# Recognizing a strand edge on a Bacteroidales acyltransferase

An exposed β-strand poses a particular chemical problem. Its backbone offers hydrogen bonds to any strand that lines up beside it, but those bonds must compete with water and say little about the partner's identity. Recognition also depends on the surrounding side chains. On this acyltransferase from Bacteroidales, the site combines such a strand with hydrophobic residues and a polar loop.

Target sequence: MGDSHGVISIGRNLAVSDIFLTTADVNNKITIGDDCLISAKVIVRGSDGHSIIDDSTGRRINPAKDVTIGDRVWIGYGVTILKGSVIGDDSVIGTNALVSGNIPAHSVAVGFPAKVIKENISWKEERIKS

Starting design, an 82-residue minibinder: MKALEITAIIEPPDDDDRPKIVTAVVLSDGSVLILVYDGEDDETPRDSLRIEPADLSPSAVALFLAGRYKDAPITLEYRDLD

Structure prediction before any mutation:
């Protein structure tokens, strides 16, 4: 599957239970920033694996694309993050979401596919009574 | 034999520190020994990890390093030759 050249970058203080990072093709990169909290069964895919061919040109149309996860991102259980996704700093991705595009910073996104449901937020590991 | 080349750099928390250098050696039974050196001219690794062939992946190595060296960013590069 990763039969070319890949780069994986991981920042400081990653707290993760279980994640699988996969790259493919030439120069495919997955980046995770500092201070992220990642639950279990999380999958980050920089590629689709097999080729989709445009019959009119004979060329592949689904190349690998980089994935960038920013700083202080909280990723819930069972999340899948697809090629080309960018998750901005300080964002939260809800359980079982499918991320296939850009999630702005300071946002909560949920669902399959993921949609932003709240903006201008932050998160903390500290439990604050309510 | 399919060659998997793994290298990584473990960035120092202090600008005056040198990055740690990571290499991989394939053992006779097909498992891989991941070696961490304090610098490019050290002959003795400071750390090592043996990975069984079924568990070997760039993802697993990157996560091992990130867990072991939590205070430092890591960048892992791999090439899957063939």
């Amino acid at each position: 599957m990763g039969d070319s050249h890949g780069v994986i970058s991981i920042g400081r203080n990653l707290a993760v239970s279980d994640i699988f990072l996969t790259t493919a093709d030439v120069n495919n990169k997955i980046t995770i920033g500092d201070d992220c909290l990642i639950s279990a069964k999380v999958i980050v895919r920089g590629s689709d694996g097999h080729s989709i061919i445009d019959d009119s040109t004979g060329r592949r149309i689904n190349p690998a694309k980089d994935v960038t996860i920013g700083d202080r991102v909280w990723i819930g259980y069972g999340v899948t993050i697809l090629k080309g996704s960018v998750i901005g700093d300080d964002s939260v991705i809800g359980t079982n979401a499918l991320v296939s595009g850009n999630i702005p910073a300071h946002s909560v996104a949920v669902g399959f596919p993921a949609k932003v449901i709240k903006e201008n937020i932050s998160w903390k590991e500290e439990r604050i009574k309510s | 034999m399919k060659a998997l080349e793994i290298t990584a750099i473990i960035e120092p928390p202090d600008d005056d520190d040198r990055p740690k250098i990571v290499t991989a050696v394939v053992l006779s039974d097909g498992s891989v020994l991941i070696l961490v050196y304090d610098g490019e001219d050290d002959e003795t690794p400071r750390d090592s990890l043996r990975i069984e062939p079924a568990d070997l992946s760039p993802s697993a190595v990157a996560l091992f390093l990130a867990g072991r060296y939590k205070d430092a960013p890591i960048t892992l590069e791999y090439r899957d030759l063939d």

The binder's fifth strand pairs through I74, L76, Y78 and D80 with target I10, I8, G6 and S4. Its helix lies against target I8, I10, I19 and L21, and the intervening loop meets target R12, N13 and L14.

All structures and all judgments of binding here are computed rather than measured. Each variant is built on, and compared with, the baseline, meaning the best design so far. Mutations are always in the binder.

## 1. Positions 1, 42 and 78

The first variant changes M to G at position 1, D to A at position 42 and Y to S at position 78. M1 and D42 have no steady target contact. Y78 pairs with and rests on target G6, and hydrogen-bonds to target T23.

The variant is predicted to be a better binder than the starting design and becomes the baseline. S78 keeps only the backbone bond to target G6, while G1 and A42 stay off the interface. The tyrosine's side-chain contacts seem dispensable, but the contacts do not explain the gain, and no single mutation can be credited.

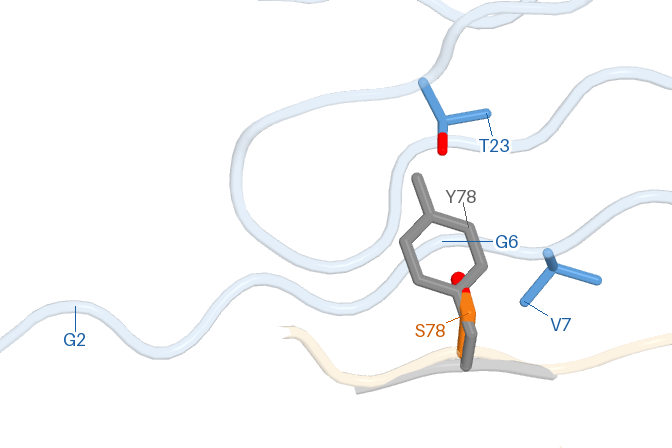
Y to S at position 78 beside target G2, G6, V7 and T23, with the old side chain gray, the new one orange and target residues blue. Here and below, any dashes link polar atoms that lie close in one sampled model; only those that persist from model to model count as bonds in the text.

## 2. Positions 58 and 70

P to N at position 58 accompanies K to I at position 70. P58 grazes target I8, while K70 pairs with the backbone of target N13 and hydrogen-bonds to that of L14.

Predicted binding gets far worse, and no reliable pose emerges. Isoleucine cannot donate a side-chain hydrogen bond as lysine can, though losing the rigid proline may also matter.

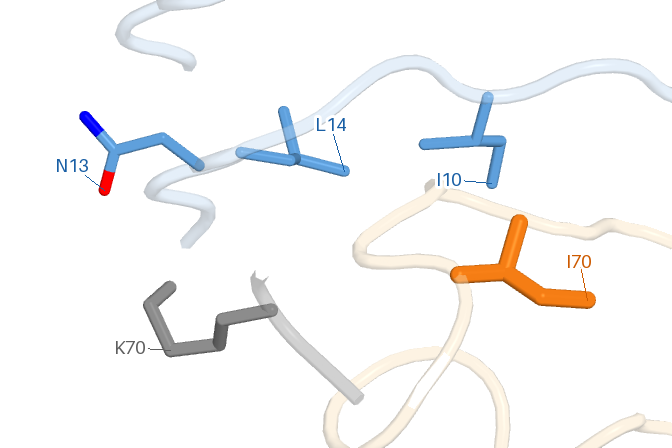
K to I at position 70, overlaid on the baseline pose, near target I10, N13 and L14.

## 3. Positions 63 and 71

This variant changes L to F at position 63 and D to N at position 71. L63 rests against target I19, and D71 only brushes target R12 in this baseline.

The pair is predicted to weaken binding. F63 reaches target I10, L14, I19, L21 and I32, while N71 skims R12 and N13. Wider hydrophobic contact need not mean a better fit, and removing a negative charge near the target's arginine may carry its own cost.

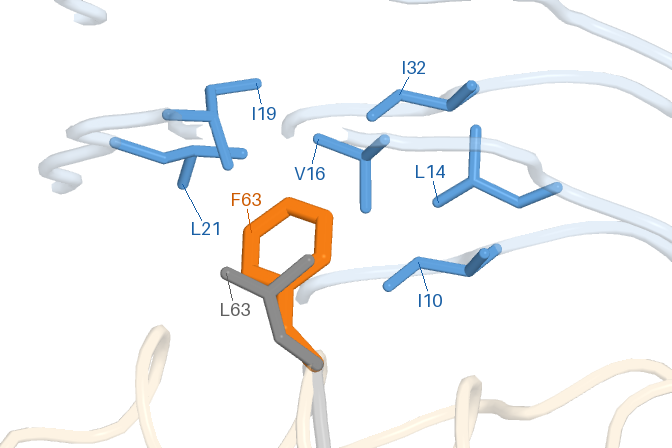
L to F at position 63 among target I10, L14, V16, I19, L21 and I32.

## 4. Positions 70 and 80

Here the mutations are K to R at position 70 and D to Y at position 80. K70 bonds to the backbone of target N13 and L14, and D80 pairs with target S4.

The variant is a better predicted binder, and both mutations join the baseline. R70 keeps lysine's bonds, adds another to the backbone of target N13 and lies against that residue. Y80 pairs with and now also packs against target S4, and binder D71 regains a backbone bond to target R12. Arginine's broad, donor-rich tip plausibly suits the loop's carbonyls, but the tyrosine may contribute too.

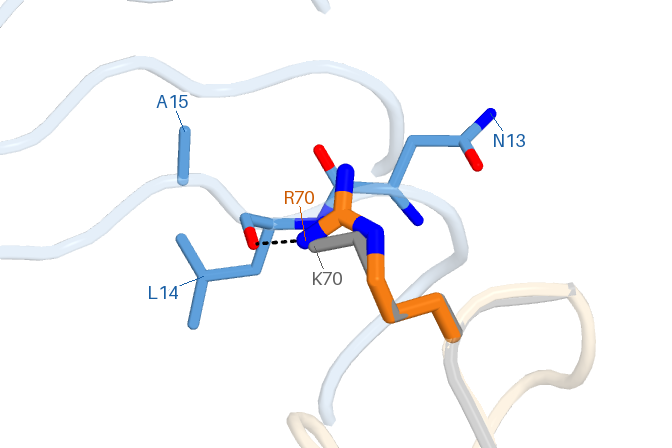
K to R at position 70 beside target N13, L14 and A15.

## 5. Positions 59, 77 and 80

The mutations are S to D at position 59, E to Q at position 77 and Y to H at position 80. S59 sits against target F20 and L21, bonding to the latter's backbone. E77 hydrogen-bonds to target H5, and Y80 pairs with and covers target S4.

Modelled binding deteriorates sharply, leaving no trustworthy pose. Burying aspartate beside hydrophobic residues could be costly, although the other mutations cannot be cleared.

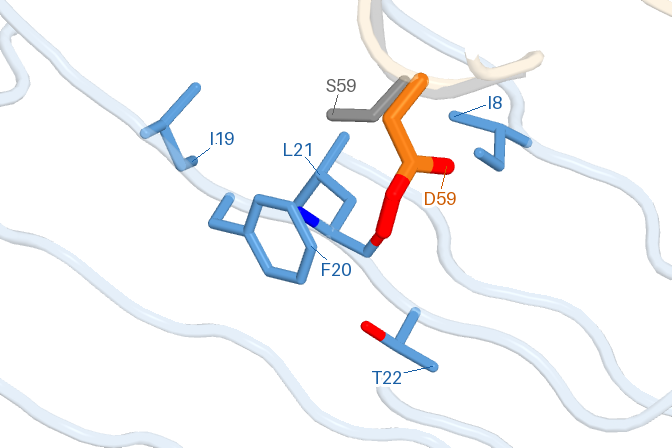
S to D at position 59 near target I8, I19, F20, L21 and T22.

## 6. Positions 59, 74 and 79

S to Y at position 59 comes with I to F at position 74 and R to K at position 79. S59 nestles against target F20 and L21, I74 pairs with target I10, and R79 grazes target S4.

The combination is predicted to weaken binding greatly. Y59 contacts target I8, L21 and I30 but lacks serine's hydrogen bond. F74 adds packing against target I10, and K79 against H5, while binder D71 loses its bond to target R12. The larger rings may displace a closely fitted helix.

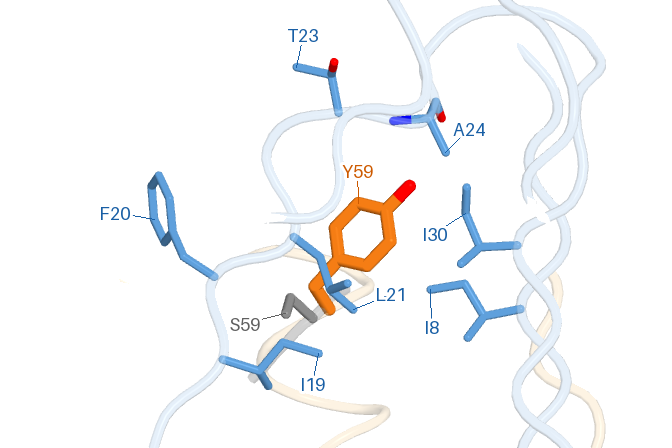
S to Y at position 59 among target I8, I19, F20, L21, T23, A24 and I30.

## 7. Positions 1, 73 and 74

This variant changes G to F at position 1, P to Q at position 73 and I to W at position 74. G1 has no steady contact, P73 leans on target R12, and I74 pairs with target I10.

It is a far worse predicted binder than the baseline. F1 stays off the interface, Q73 contacts target G11 instead, and W74 both pairs with and presses on I10. Binder S59, A62 and A66 lose their packing against target L21, I8 and I10, suggesting that tryptophan wedges the helix away.

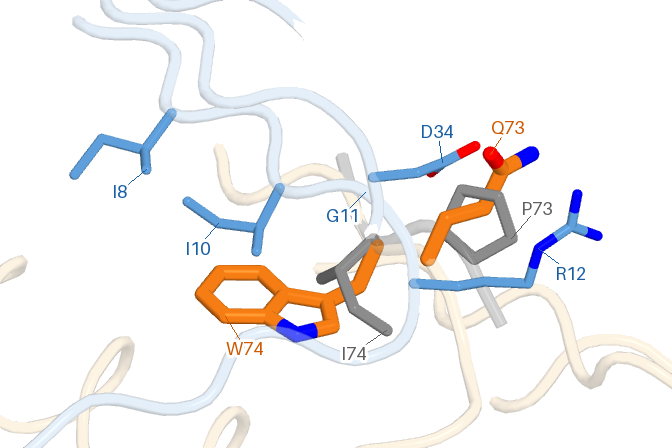
I to W at position 74 and P to Q at position 73, with target I8, I10, G11, R12 and D34.

## 8. Positions 62, 70 and 78

The mutations are A to I at position 62, R to L at position 70 and S to G at position 78. A62 touches target I8, R70 bonds to target N13 and L14, and S78 pairs with target G6.

Predicted binding falls steeply, with no dependable pose. Each mutation is suspect: isoleucine may crowd the helix face, leucine lacks arginine's donors, and glycine tends to loosen strands.

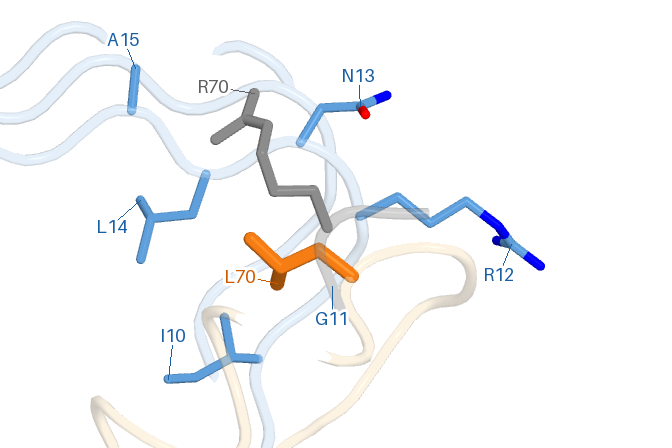
R to L at position 70, overlaid on the baseline pose, near target I10, G11, R12, N13, L14 and A15.

## 9. Positions 58, 73 and 78

P to L at position 58 joins P to S at position 73 and S to N at position 78. The prolines touch target I8 (lightly) and R12, respectively, and S78 pairs with target G6.

These mutations are expected to weaken binding substantially. L58 packs against target G6 and I8, and N78 adds a bond to the G6 backbone, but S73 makes only glancing contacts. Binder S59 loses target F20, and binder D71 its bond to target R12. Replacing both prolines may relax the geometry that holds helix and loop in place.

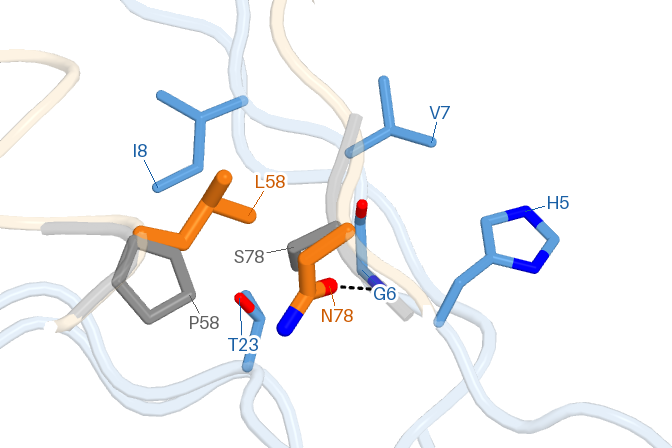
S to N at position 78 and P to L at position 58, with target H5, G6, V7, I8 and T23.

## 10. Positions 66, 75 and 76

This variant changes A to V at position 66, T to S at position 75 and L to F at position 76. A66 rests on target I10, T75 hydrogen-bonds to target S9, and L76 pairs with target I8.

It is predicted to bind far less well, and its pose is uncertain. Valine and phenylalanine may overfill the junction of helix, strand and target, while serine favors strands less than threonine does.

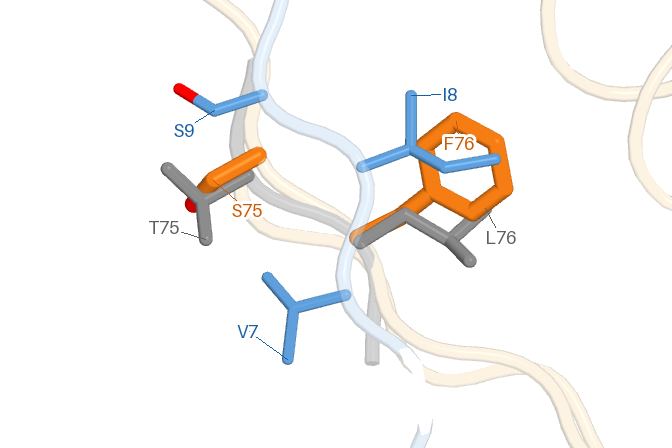
L to F at position 76 and T to S at position 75, beside target V7, I8 and S9.

## 11. Positions 63 and 76

L to V at position 63 is paired with L to F at position 76. L63 contacts target I19, and L76 bonds to the backbone of target I8.

Computed binding gets much worse. V63 only grazes target V16 and I19, while F76 keeps the pairing and adds packing against I8. Binder S59 gains a bond to the target I19 backbone, and binder D71 loses its bond to target R12. Valine may be too short, but F76 appears in both this variant and the previous one and remains a suspect.

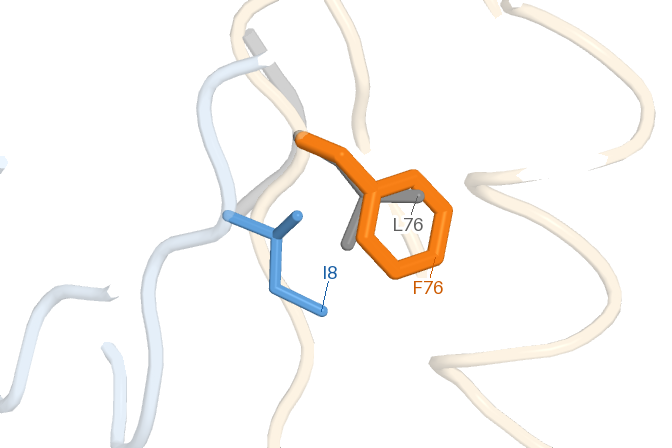
L to F at position 76 beside target I8.

## 12. Positions 55 and 63

The mutations are D to E at position 55 and L to M at position 63. D55 has no steady contact, and L63 lies against target I19.

The pair is predicted to weaken binding. E55 stays clear of the target, M63 spreads across target I10, L14 and I19, and binder E77 loses its bond to target H5. As with phenylalanine, extra reach brings no evident benefit, perhaps because leucine's shape already suits the space.

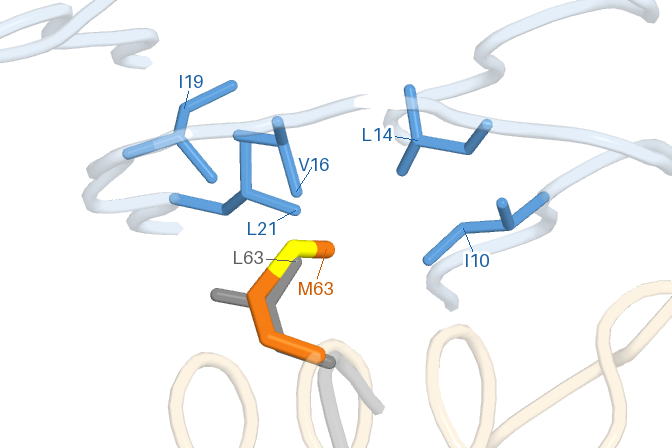
L to M at position 63 among target I10, L14, V16, I19 and L21.

## 13. Positions 58, 59 and 72

This variant changes P to R at position 58, S to K at position 59 and A to V at position 72. P58 skims target I8, S59 fits against target F20 and L21, and A72 brushes target I10, G11 and R12.

It is a much poorer predicted binder, without a credible pose. Long, charged side chains probably sit badly against this hydrophobic patch, though valine's part is unresolved.

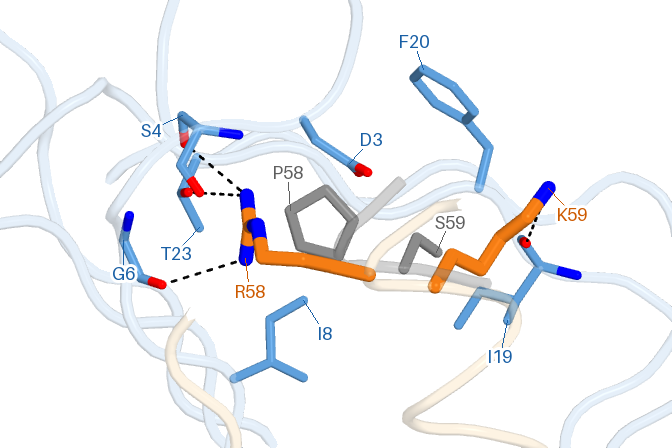
S to K at position 59 and P to R at position 58, with target D3, S4, G6, I8, I19, F20 and T23.

## 14. Positions 1 and 78

G to S at position 1 accompanies S to P at position 78. G1 has no steady contact, and S78 pairs with target G6.

Predicted binding drops markedly. S1 remains off the interface, and P78 loses the backbone bond, merely grazing target H5 and G6. Binder L76 gains packing against target I8, but binder S59 and A62 lose theirs against target L21 and I8. Proline has no amide hydrogen to donate, so interrupted strand pairing is the likely cause.

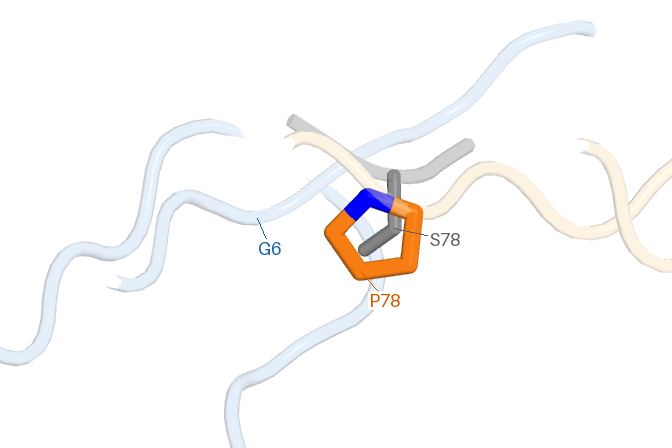
S to P at position 78 beside target G6.

## 15. Positions 59, 62 and 72

The mutations are S to W at position 59, A to V at position 62 and A to I at position 72. S59 contacts target F20 and L21, A62 contacts target I8, and A72 lightly touches target I10, G11 and R12.

The set is predicted to weaken binding severely, and no convincing pose is found. Every replacement adds bulk, which plausibly prevents close approach.

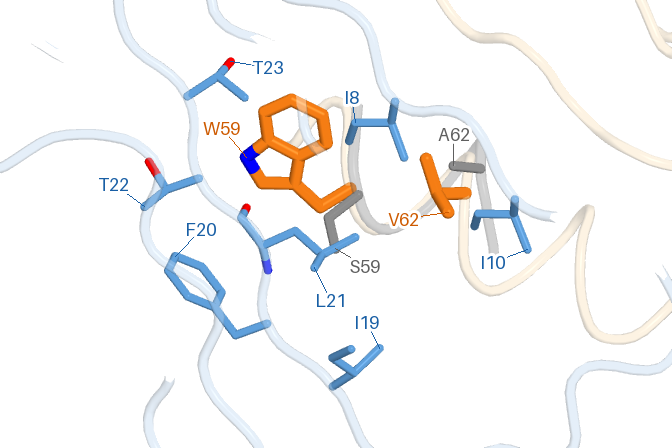
S to W at position 59 and A to V at position 62, with target I8, I10, I19, F20, L21, T22 and T23.

## 16. Positions 70 and 80

R to E at position 70 comes with Y to F at position 80. R70 rests on target N13 and bonds to the N13 and L14 backbone, while Y80 pairs with and packs against target S4.

The variant is predicted to bind far worse than the baseline. F80 preserves tyrosine's contacts, whereas E70 retains only the backbone pairing with target N13. The charge reversal is the likelier cause, since a carboxylate cannot donate hydrogen bonds to carbonyls.

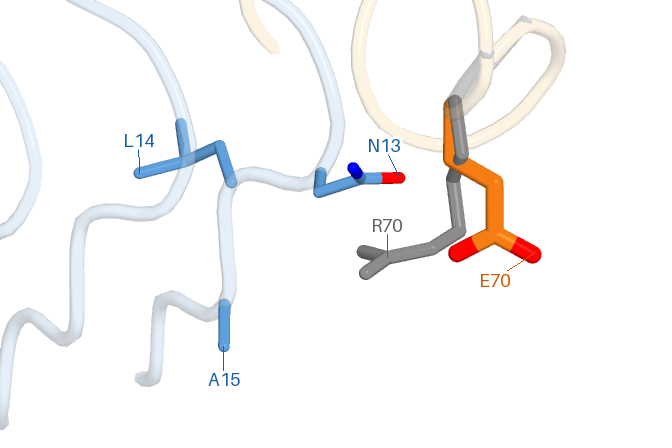
R to E at position 70 beside target N13, L14 and A15.

## 17. Positions 63, 73 and 77

This variant changes L to W at position 63, P to I at position 73 and E to M at position 77. L63 packs against target I19, P73 against target R12, and E77 hydrogen-bonds to target H5.

Modelled binding gets far worse, and the binder cannot be placed with confidence. An oversized ring, a loosened loop and a lost polar partner could each contribute.

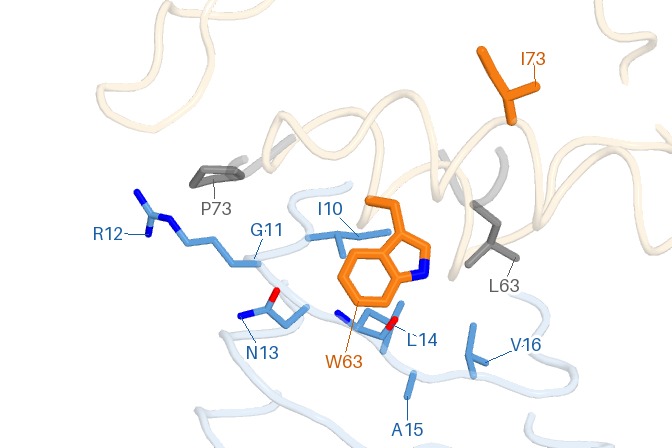
L to W at position 63 and P to I at position 73, overlaid on the baseline pose, with target I10, G11, R12, N13, L14, A15 and V16.

## What the target asks of a binder

The best design is variant 4, which carries G1, A42, R70, S78 and Y80. It is predicted to bind better than the starting design, with a confidently modelled interface.

Final sequence: GKALEITAIIEPPDDDDRPKIVTAVVLSDGSVLILVYDGEDAETPRDSLRIEPADLSPSAVALFLAGRYRDAPITLESRYLD

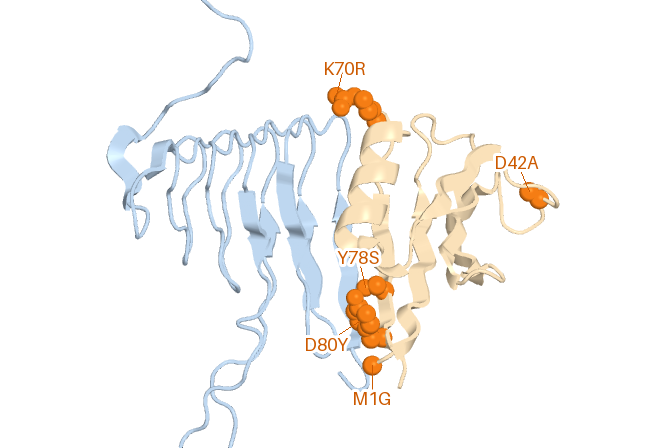
The final complex, with the target pale blue, the binder pale orange and side chains that differ from the start as orange spheres.

Because mutations always arrive in groups, preferences at single positions are inferences. The predictions favor an unbroken binder strand in which I74, L76, S78 and Y80 pair with target I10, I8, G6 and S4, while polar T75 and E77 bond to target S9 and H5. Serine suffices at position 78, and an aromatic ring at position 80 can cover target S4.

On the binder's helix, they favor small residues at positions 59, 62 and 66, with serine at 59 bonding to the target L21 backbone, and leucine at 63 against target I19. In the loop, they favor a positively charged hydrogen-bond donor at position 70 for the backbone of target N13 and L14, with D71 and P73 beside target R12.

The predictions argue against proline within the paired strand, replacing the prolines at 58 and 73, bulk or charge at 59, larger residues at 62 and 66, aromatic rings at 63, 74 and 76, and hydrophobic or acidic residues at 70. Close fit and satisfied backbone groups appear to matter more here than added hydrophobic contact.